The starting design was a 92-residue minibinder that lay with its first strand paired against a strand of its target, a bacterial FeS cluster biogenesis domain-containing protein. Every structure and binding outcome we will discuss was predicted by computation, and none came from an assay.

The target sequence: MDTTTTTPASATSPAPQSTPPVAVRLTEAAVRQVKEVIKAQGFEGYFFSIRVVPAGCSGLGYDLNLVKETKAGDTVWEQDGVKLATDGMSSQYLGGTEIDYVSAITGAGFKFNNPNAKSSCGCGTSFTT

The starting binder: DDYFSKDMKKNLRMIYDEDGNMTAILEYEKDGLKIKLIYEEDKYGSELEIEFYKNGEYLYEEYFPLNYNPFRMDLFLKIGKRKFRRFKKRYQ

Backbone model:
Amino acid sequence: MDTTTTTPASATSPAPQSTPPVAVRLTEAAVRQVKEVIKAQGFEGYFFSIRVVPAGCSGLGYDLNLVKETKAGDTVWEQDGVKLATDGMSSQYLGGTEIDYVSAITGAGFKFNNPNAKSSCGCGTSFTT
Amino acid sequence: DDYFSKDMKKNLRMIYDEDGNMTAILEYEKDGLKIKLIYEEDKYGSELEIEFYKNGEYLYEEYFPLNYNPFRMDLFLKIGKRKFRRFKKRYQ
Repeated sequence: MDTTTTTPASATSPAPQSTPPVAVRLTEAAVRQVKEVIKAQGFEGYFFSIRVVPAGCSGLGYDLNLVKETKAGDTVWEQDGVKLATDGMSSQYLGGTEIDYVSAITGAGFKFNNPNAKSSCGCGTSFTT
Repeated sequence: DDYFSKDMKKNLRMIYDEDGNMTAILEYEKDGLKIKLIYEEDKYGSELEIEFYKNGEYLYEEYFPLNYNPFRMDLFLKIGKRKFRRFKKRYQ
């Protein structure tokens, strides 16, 4: 008479490395705004992707994107329940950046405090009088 | 609301530059229908373009000069949903 069922499977999934190498943070106001957009518009499970792009002659631009899937090589982390992602190139430029959300009578939008952006290229040394 | 939550392919993207210019892009795609909203703002004004696609093919567009109206995320998203619902009704 044979016994049934083998021992129960005990799977220990290694936790993803959740300590982000990227020193980018959202303010509480920015987190709330992203969460409200996600909830109100049905972006549940999406990542808030933050990238740095060239913009203008001497500046940086910020590319904010809600994406359902990340790409291979992206850095992924979470802050206060918001899934976040960036690419490898952008992570180098985003160090120390704080992303805020401001709602004022003159307008509402994301604001970026990036200590690295003020000395971005130096190509704009031309001086007009 | 459930229509936009389930099986809808969605994209929301914002690009800011240091001069204060901003581009926002919103896409919805489901059941062979796609809409793409493109909002652009610079120091001279703002505009909204809405592109309509069926089965991957461009159908037509609508264009709205907004002059000096500031960007409103909530309004942008509401317009996207409204336009997609109307597009779906027209092409069902």

Backbone hydrogen bonds joined binder residues Leu12, Met14 and Tyr16 to target residues Leu66, Leu64 and Tyr62, respectively. At one end of this pairing, the binder's Lys10 and Leu12 rested against target Phe43. In the middle, binder Arg13 formed a salt bridge with target Asp63, and at the far end Tyr16 nestled among the target's Leu64, Phe110 and Phe112. Beside the strand, binder Tyr28 and the helical Leu77 both met target Gln41.

We will compare each variant with the best design up to that point, called the incumbent.

## Variant 1: p.Lys10Val

Replacing the binder's Lys10 with valine gave a predicted loss. The lysine had hydrogen-bonded to the backbone of target Gly42 and lain against Phe43 and Tyr46, whereas valine kept only Phe43. A short side chain without a hydrogen-bond donor probably could not do the same job.

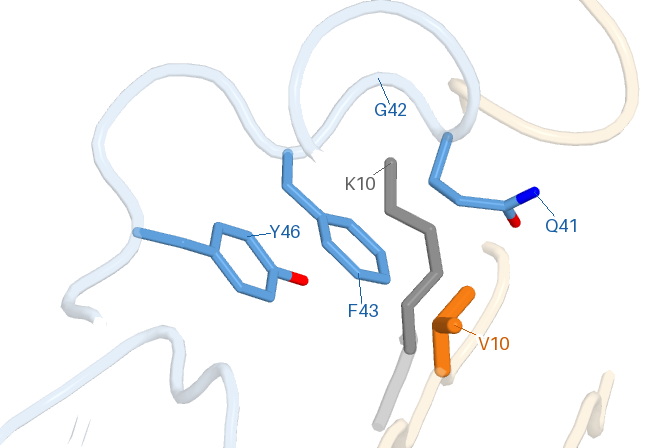
The p.Lys10Val site by target Gly42, Phe43 and Tyr46, with the old side chain gray, the new one orange and target residues blue. Each close-up shows one of several predicted models, with close polar atoms joined by dashes; the text follows the consensus of the predictions, so the two can differ.

## Variant 2: p.Lys10Leu + p.Tyr16Trp

This pair produced a large predicted loss. Leucine, like valine, reached only target Phe43, while the bulkier tryptophan kept target Leu64 and Phe112 but gave up Phe110 and the backbone bond to Tyr62. The whole binder shifted, and either mutation could have been responsible.

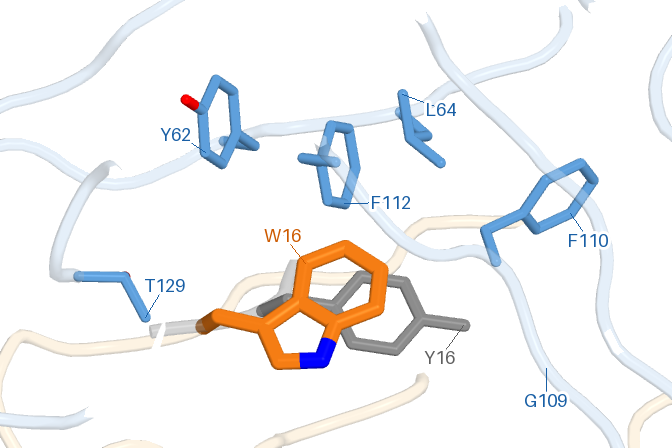
The p.Tyr16Trp site among target Tyr62, Leu64, Phe110 and Phe112.

## Variant 3: p.Asn11Phe + p.Gly56Asp

Here the prediction was essentially unchanged, and the starting design remained the incumbent. Binder position 11 only grazed target Phe43 and Asn65 with either side chain, and binder position 56, in a loop, made no lasting contact before or after.

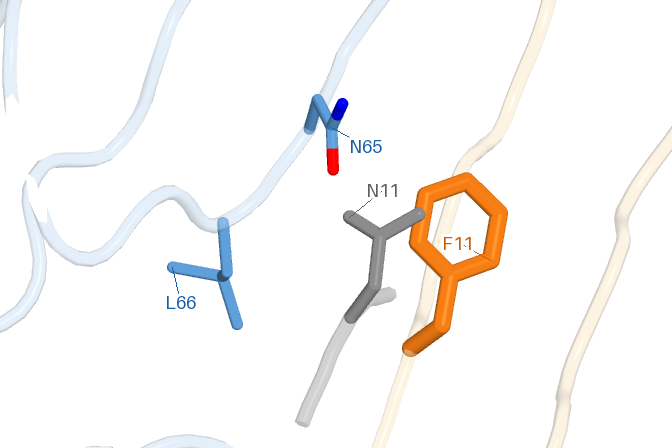
The p.Asn11Phe site beside target Asn65 and Leu66.

## Variant 4: p.Arg13Tyr + p.Lys81His

A large predicted loss followed these two mutations. Tyrosine still touched target Asn65 but, being uncharged, could not replace the salt bridge to Asp63. On the binder's helix, histidine lost the faint contact that Lys81 had made with target Ala40 and Gln41.

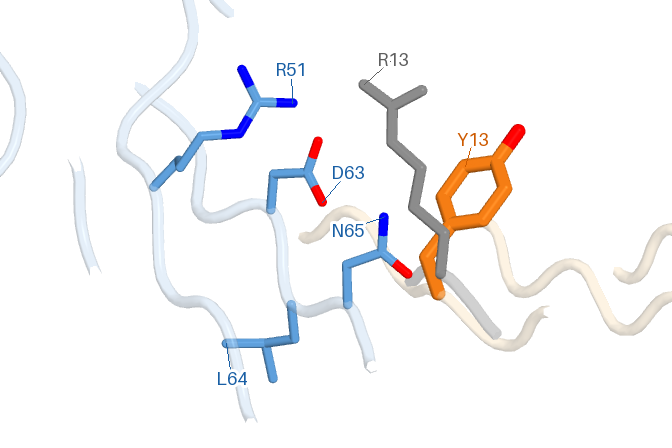
The p.Arg13Tyr site facing target Arg51, Asp63 and Asn65.

## Variant 5: p.Arg13Ser

Serine at binder position 13, on its own, brought a predicted loss. Again the contact with target Asn65 survived and the bridge to Asp63 disappeared. We can infer that arginine's attraction to Asp63 outweighed any repulsion from the target's nearby Arg51.

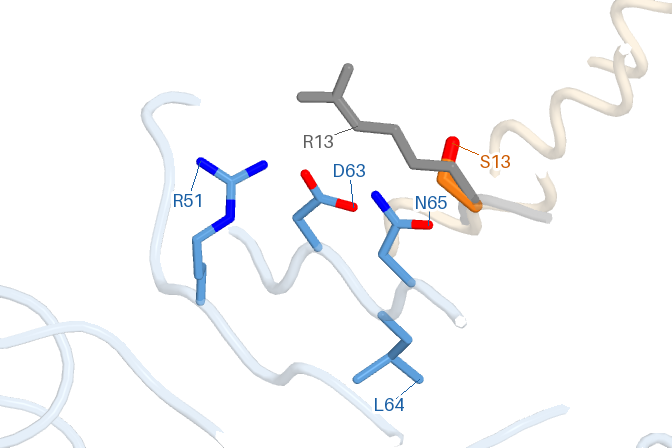
The p.Arg13Ser site facing target Arg51, Asp63 and Asn65.

## Variant 6: p.Phe4Thr + p.Met14Leu

Together these yielded a predicted gain, and both were carried forward in a new incumbent. Leu14 preserved the backbone bond to target Leu64 and added contact with Phe110, a natural partner for a branched hydrophobic side chain. Thr4 touched target Gly42, where phenylalanine had found no stable partner, and the binder's Asn11 and Leu12 picked up hydrogen bonds to target Asn65. This comparison alone could not divide the credit.

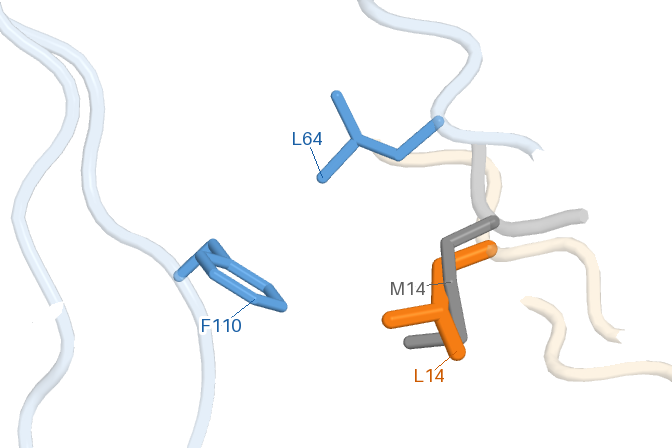
The p.Met14Leu site next to target Leu64 and Phe110.

## Variant 7: p.Met73His

This single mutation caused a large predicted loss. Met73, in a binder loop, had leaned on target Val37, and the more polar histidine made no lasting contact. The new hydrogen bonds to target Asn65 and Thr4's contact also vanished, suggesting that methionine helped seat the binder more broadly.

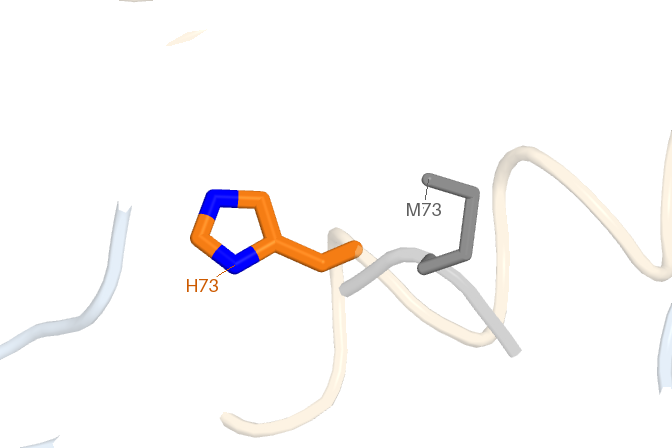
The p.Met73His site, with the old binder overlaid on the new pose and no target residue near enough to draw.

## Variant 8: p.Lys10Glu + p.Asp17Asn

The result was a large predicted loss. Glutamate reversed the charge at binder position 10 and lost the hydrogen bond to target Gly42, while binder Leu12 came away from target Phe43. Position 17 stayed at the fringe either way, so the glutamate was the likelier cause, though it was not tested alone.

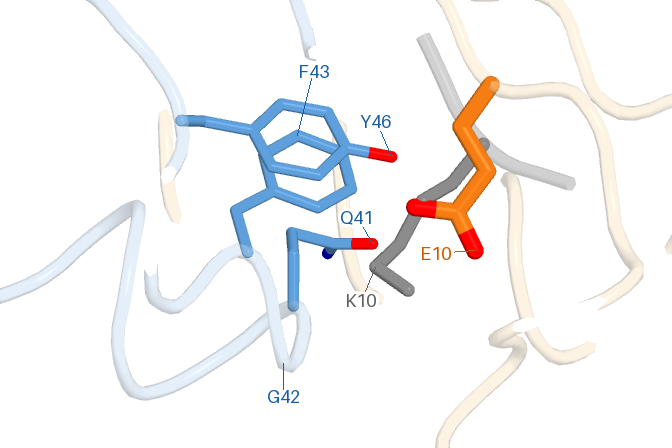
The p.Lys10Glu site near target Gly42, Phe43 and Tyr46.

## Variant 9: p.Leu12Tyr + p.Leu77Gly

This combination came out as a predicted loss. Tyr12 actually touched more of the target, adding Val37 and Leu66 to Phe43. However, Gly77 hardly reached target Gln41, and binder Met73 left target Val37. Glycine removes packing surface and tends to loosen helices, which may have outweighed anything the tyrosine offered.

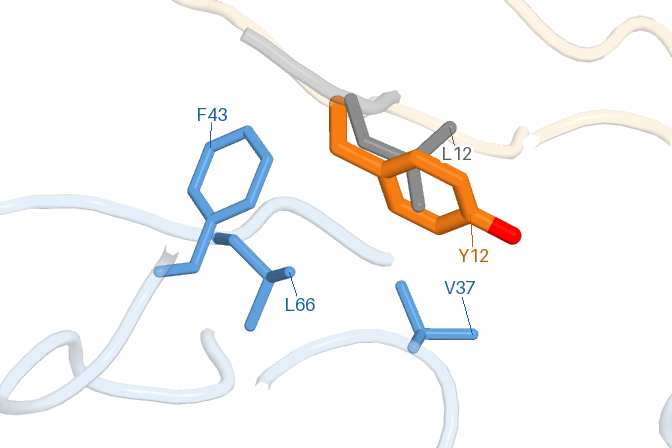
The p.Leu12Tyr site among target Val37, Phe43 and Leu66.

## Variant 10: p.Glu18Met + p.Asp19Pro

These neighbouring loop mutations delivered a predicted gain, and both joined the incumbent. Binder position 18 exchanged hydrogen bonds with target Ser58 and Gly59 for a backbone bond to Thr125. Pro19 settled against target Cys121 and Cys123, where aspartate had held no contact, and binder Tyr16 and Asp17 reached target Thr125 and Ala55, respectively. A stiffer, less charged loop plausibly suited this uncharged patch.

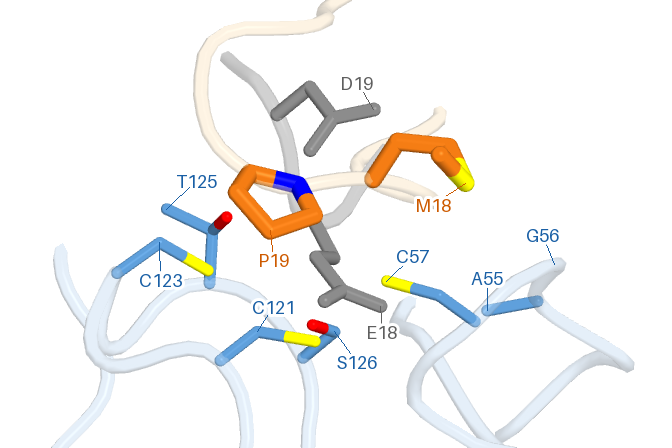
The p.Glu18Met + p.Asp19Pro sites near target Cys57, Cys121, Cys123 and Thr125.

## Variant 11: p.Thr4Phe

Restoring phenylalanine at binder position 4 left the prediction about level, so threonine stayed. The contact with target Gly42 gave way to a mere brush with Gln41, at no evident cost. That pointed to Leu14 as the likelier source of the gain in variant 6.

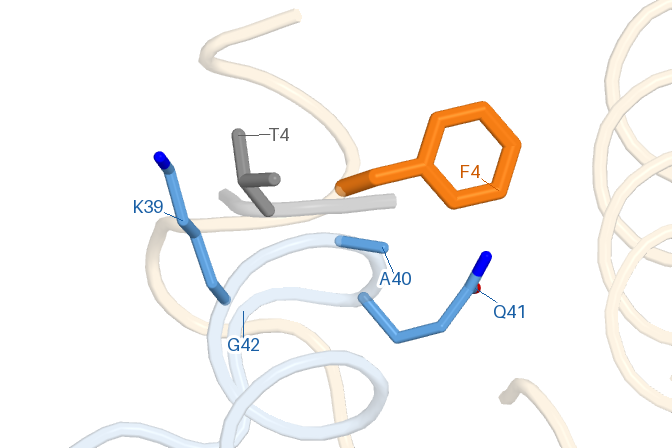
The p.Thr4Phe site beside target Gln41 and Gly42.

## Variant 12: p.Leu12Glu + p.Leu77Tyr

The predicted loss for this pair was large. The binder could no longer be placed reliably, leaving no new contacts to interpret. In the incumbent, Leu12 had met target Phe43, and Leu77 had met Val37 and Gln41. A charge in that largely hydrophobic neighbourhood was one plausible problem.

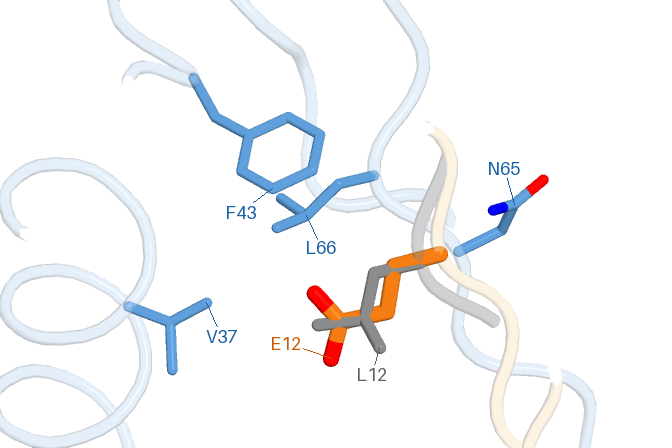
The p.Leu12Glu site by target Val37, Phe43 and Leu66, with the variant overlaid on the earlier design's pose.

## Variant 13: p.Leu12Ala + p.Leu77Pro

Changing the same leucines to alanine and proline also led to a large predicted loss, again without a trustworthy binding arrangement. Alanine offers little surface for covering target Phe43, and proline tends to break helices. Either or both might have mattered.

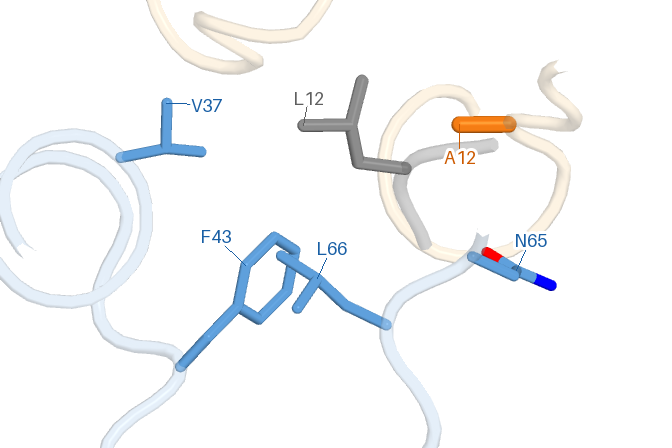
The p.Leu12Ala site by target Val37, Phe43 and Leu66.

## Variant 14: p.Lys10Ala + p.Tyr28Asn

Shortening these two side chains meant a large predicted loss, and the binder's placement became uncertain. Lys10 and Tyr28 had hydrogen-bonded to adjacent target residues, Gly42 and Gln41. Removing both may have released that end of the interface.

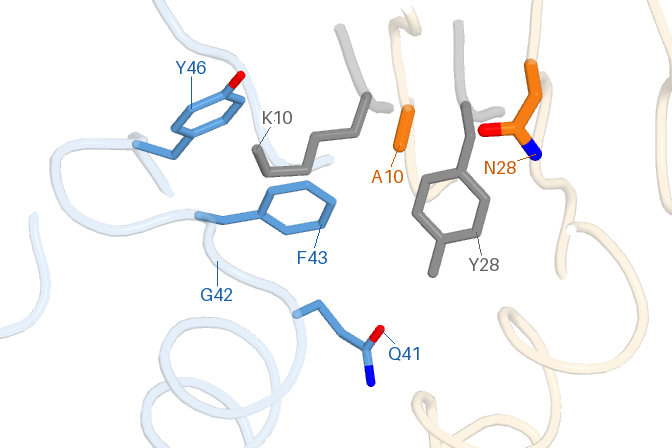
The p.Lys10Ala + p.Tyr28Asn sites with target Gln41, Gly42 and Phe43.

## Variant 15: p.Thr4Leu

Leucine at binder position 4 made no appreciable predicted difference and was not kept. It lost threonine's contact with target Gly42 and found no other. Three quite different side chains had now fared alike here, implying a tolerant position.

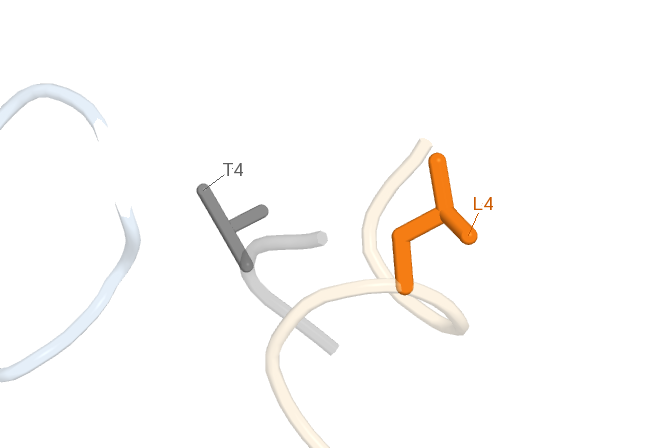
The p.Thr4Leu site, with the old binder overlaid on the new pose and no target residue near enough to draw.

## Variant 16: p.Lys10Asn + p.Leu77Tyr

This variant showed a large predicted loss. Asn10 made no lasting contact, and binder Leu12 slipped off target Phe43. Tyr77, meanwhile, kept target Val37 and Gln41 and added Phe43. The ring seemed to fit, so suspicion fell mainly on removing the lysine.

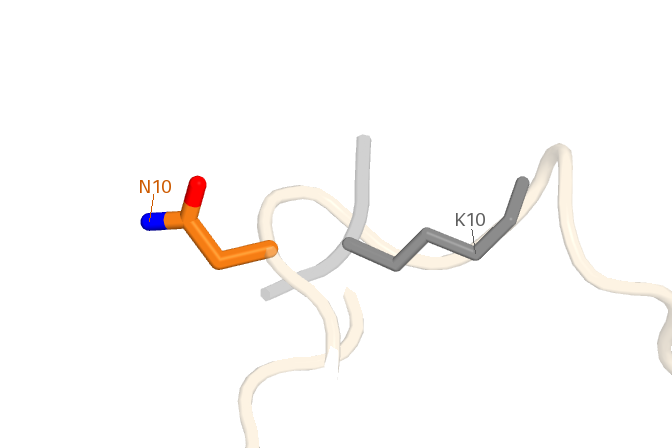
The p.Lys10Asn site, with the old binder overlaid on the new pose and no target residue near enough to draw.

## Variant 17: p.Asn11Trp + p.Leu14Tyr

Putting two aromatic residues on the binder's strand incurred a large predicted loss. Trp11 touched target Asn65, but the hydrogen bonds to it from binder positions 11 and 12 were gone. Tyr14 retained its backbone pairing and lay against target Leu64 and Phe110, so its own contacts did not explain the decline.

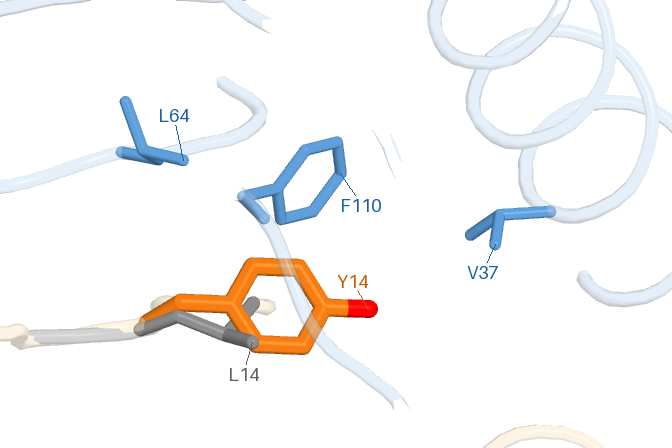
The p.Leu14Tyr site among target Val37, Leu64 and Phe110.

## Variant 18: p.Leu12Thr + p.Pro70Val

With these mutations came a large predicted loss. Thr12 kept target Phe43 and the pairing with Leu66 but lost the backbone bond to Asn65. Val70 touched only target Gly107, where proline had also reached Thr106, and the binder's contacts with target Thr125 disappeared. Several small disruptions may have added up.

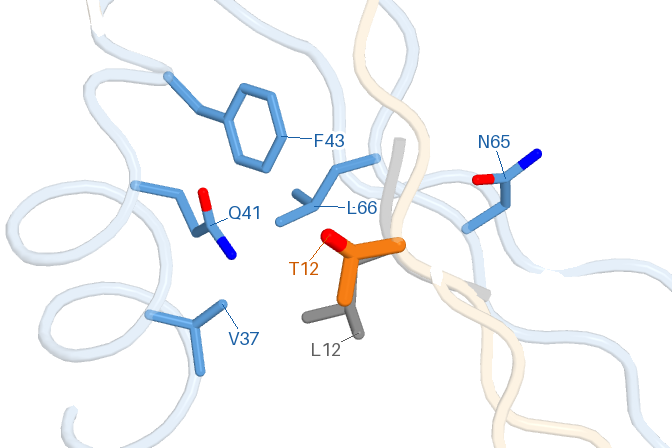
The p.Leu12Thr site near target Phe43, Asn65 and Leu66.

## Variant 19: p.Leu77Phe

Phenylalanine at binder position 77 earned a predicted gain and was kept. Its ring held target Val37 and Gln41 and extended to Phe43, as tyrosine's had, but this time Lys10 was intact. Binder Leu12 lost its bond to target Asn65 while packing against Leu66, and binder Lys81 replaced Tyr28 in hydrogen-bonding to target Gln41. The larger hydrophobic side chain probably filled this patch better.

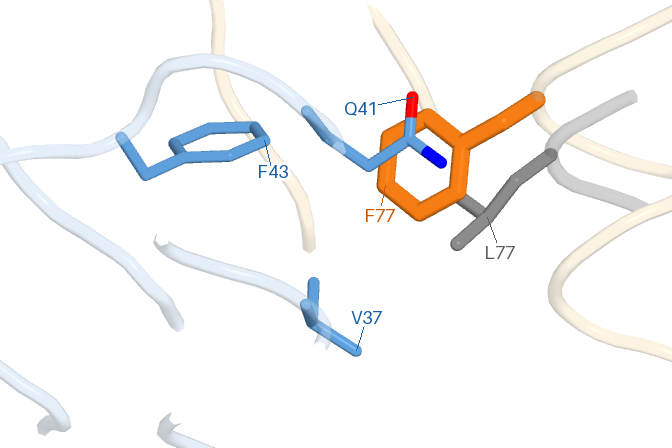
The p.Leu77Phe site against target Val37, Gln41 and Phe43.

## The design and its target

Variant 19 was the best overall, a large predicted gain over the start, with a confidently modelled interface. It carried p.Phe4Thr + p.Met14Leu + p.Glu18Met + p.Asp19Pro + p.Leu77Phe.

Its sequence: DDYTSKDMKKNLRLIYDMPGNMTAILEYEKDGLKIKLIYEEDKYGSELEIEFYKNGEYLYEEYFPLNYNPFRMDLFFKIGKRKFRRFKKRYQ

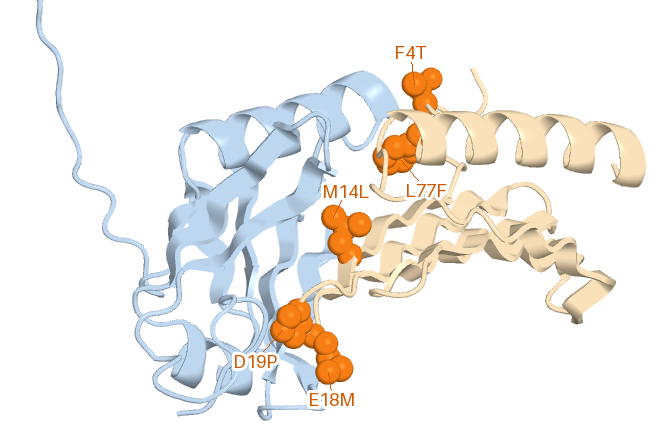
The whole final complex, with the target pale blue, the binder pale orange and side chains that differ from the start as orange spheres.

So what did this target want from a binder? The predictions favored a strand paired through positions 12, 14 and 16 with target Leu66, Leu64 and Tyr62. Along it, they favored two long, positive side chains: Lys10 to reach the backbone of target Gly42, and Arg13 to bridge to target Asp63. Leucines at 12 and 14 and tyrosine at 16 suited the hydrophobic surface, although these positions were only ever changed alongside others.

Around the strand, the predictions favored phenylalanine at 77 against target Val37 and Phe43, methionine over histidine at 73, and the nonpolar Met18 and Pro19 pair beside the target's cysteine-bearing loops. Position 4 had room to vary. The things to avoid were shorter or acidic residues at 10, loss of the positive charge at 13 and, on the less certain evidence of paired mutations, small or polar residues at 12 and helix breakers at 77.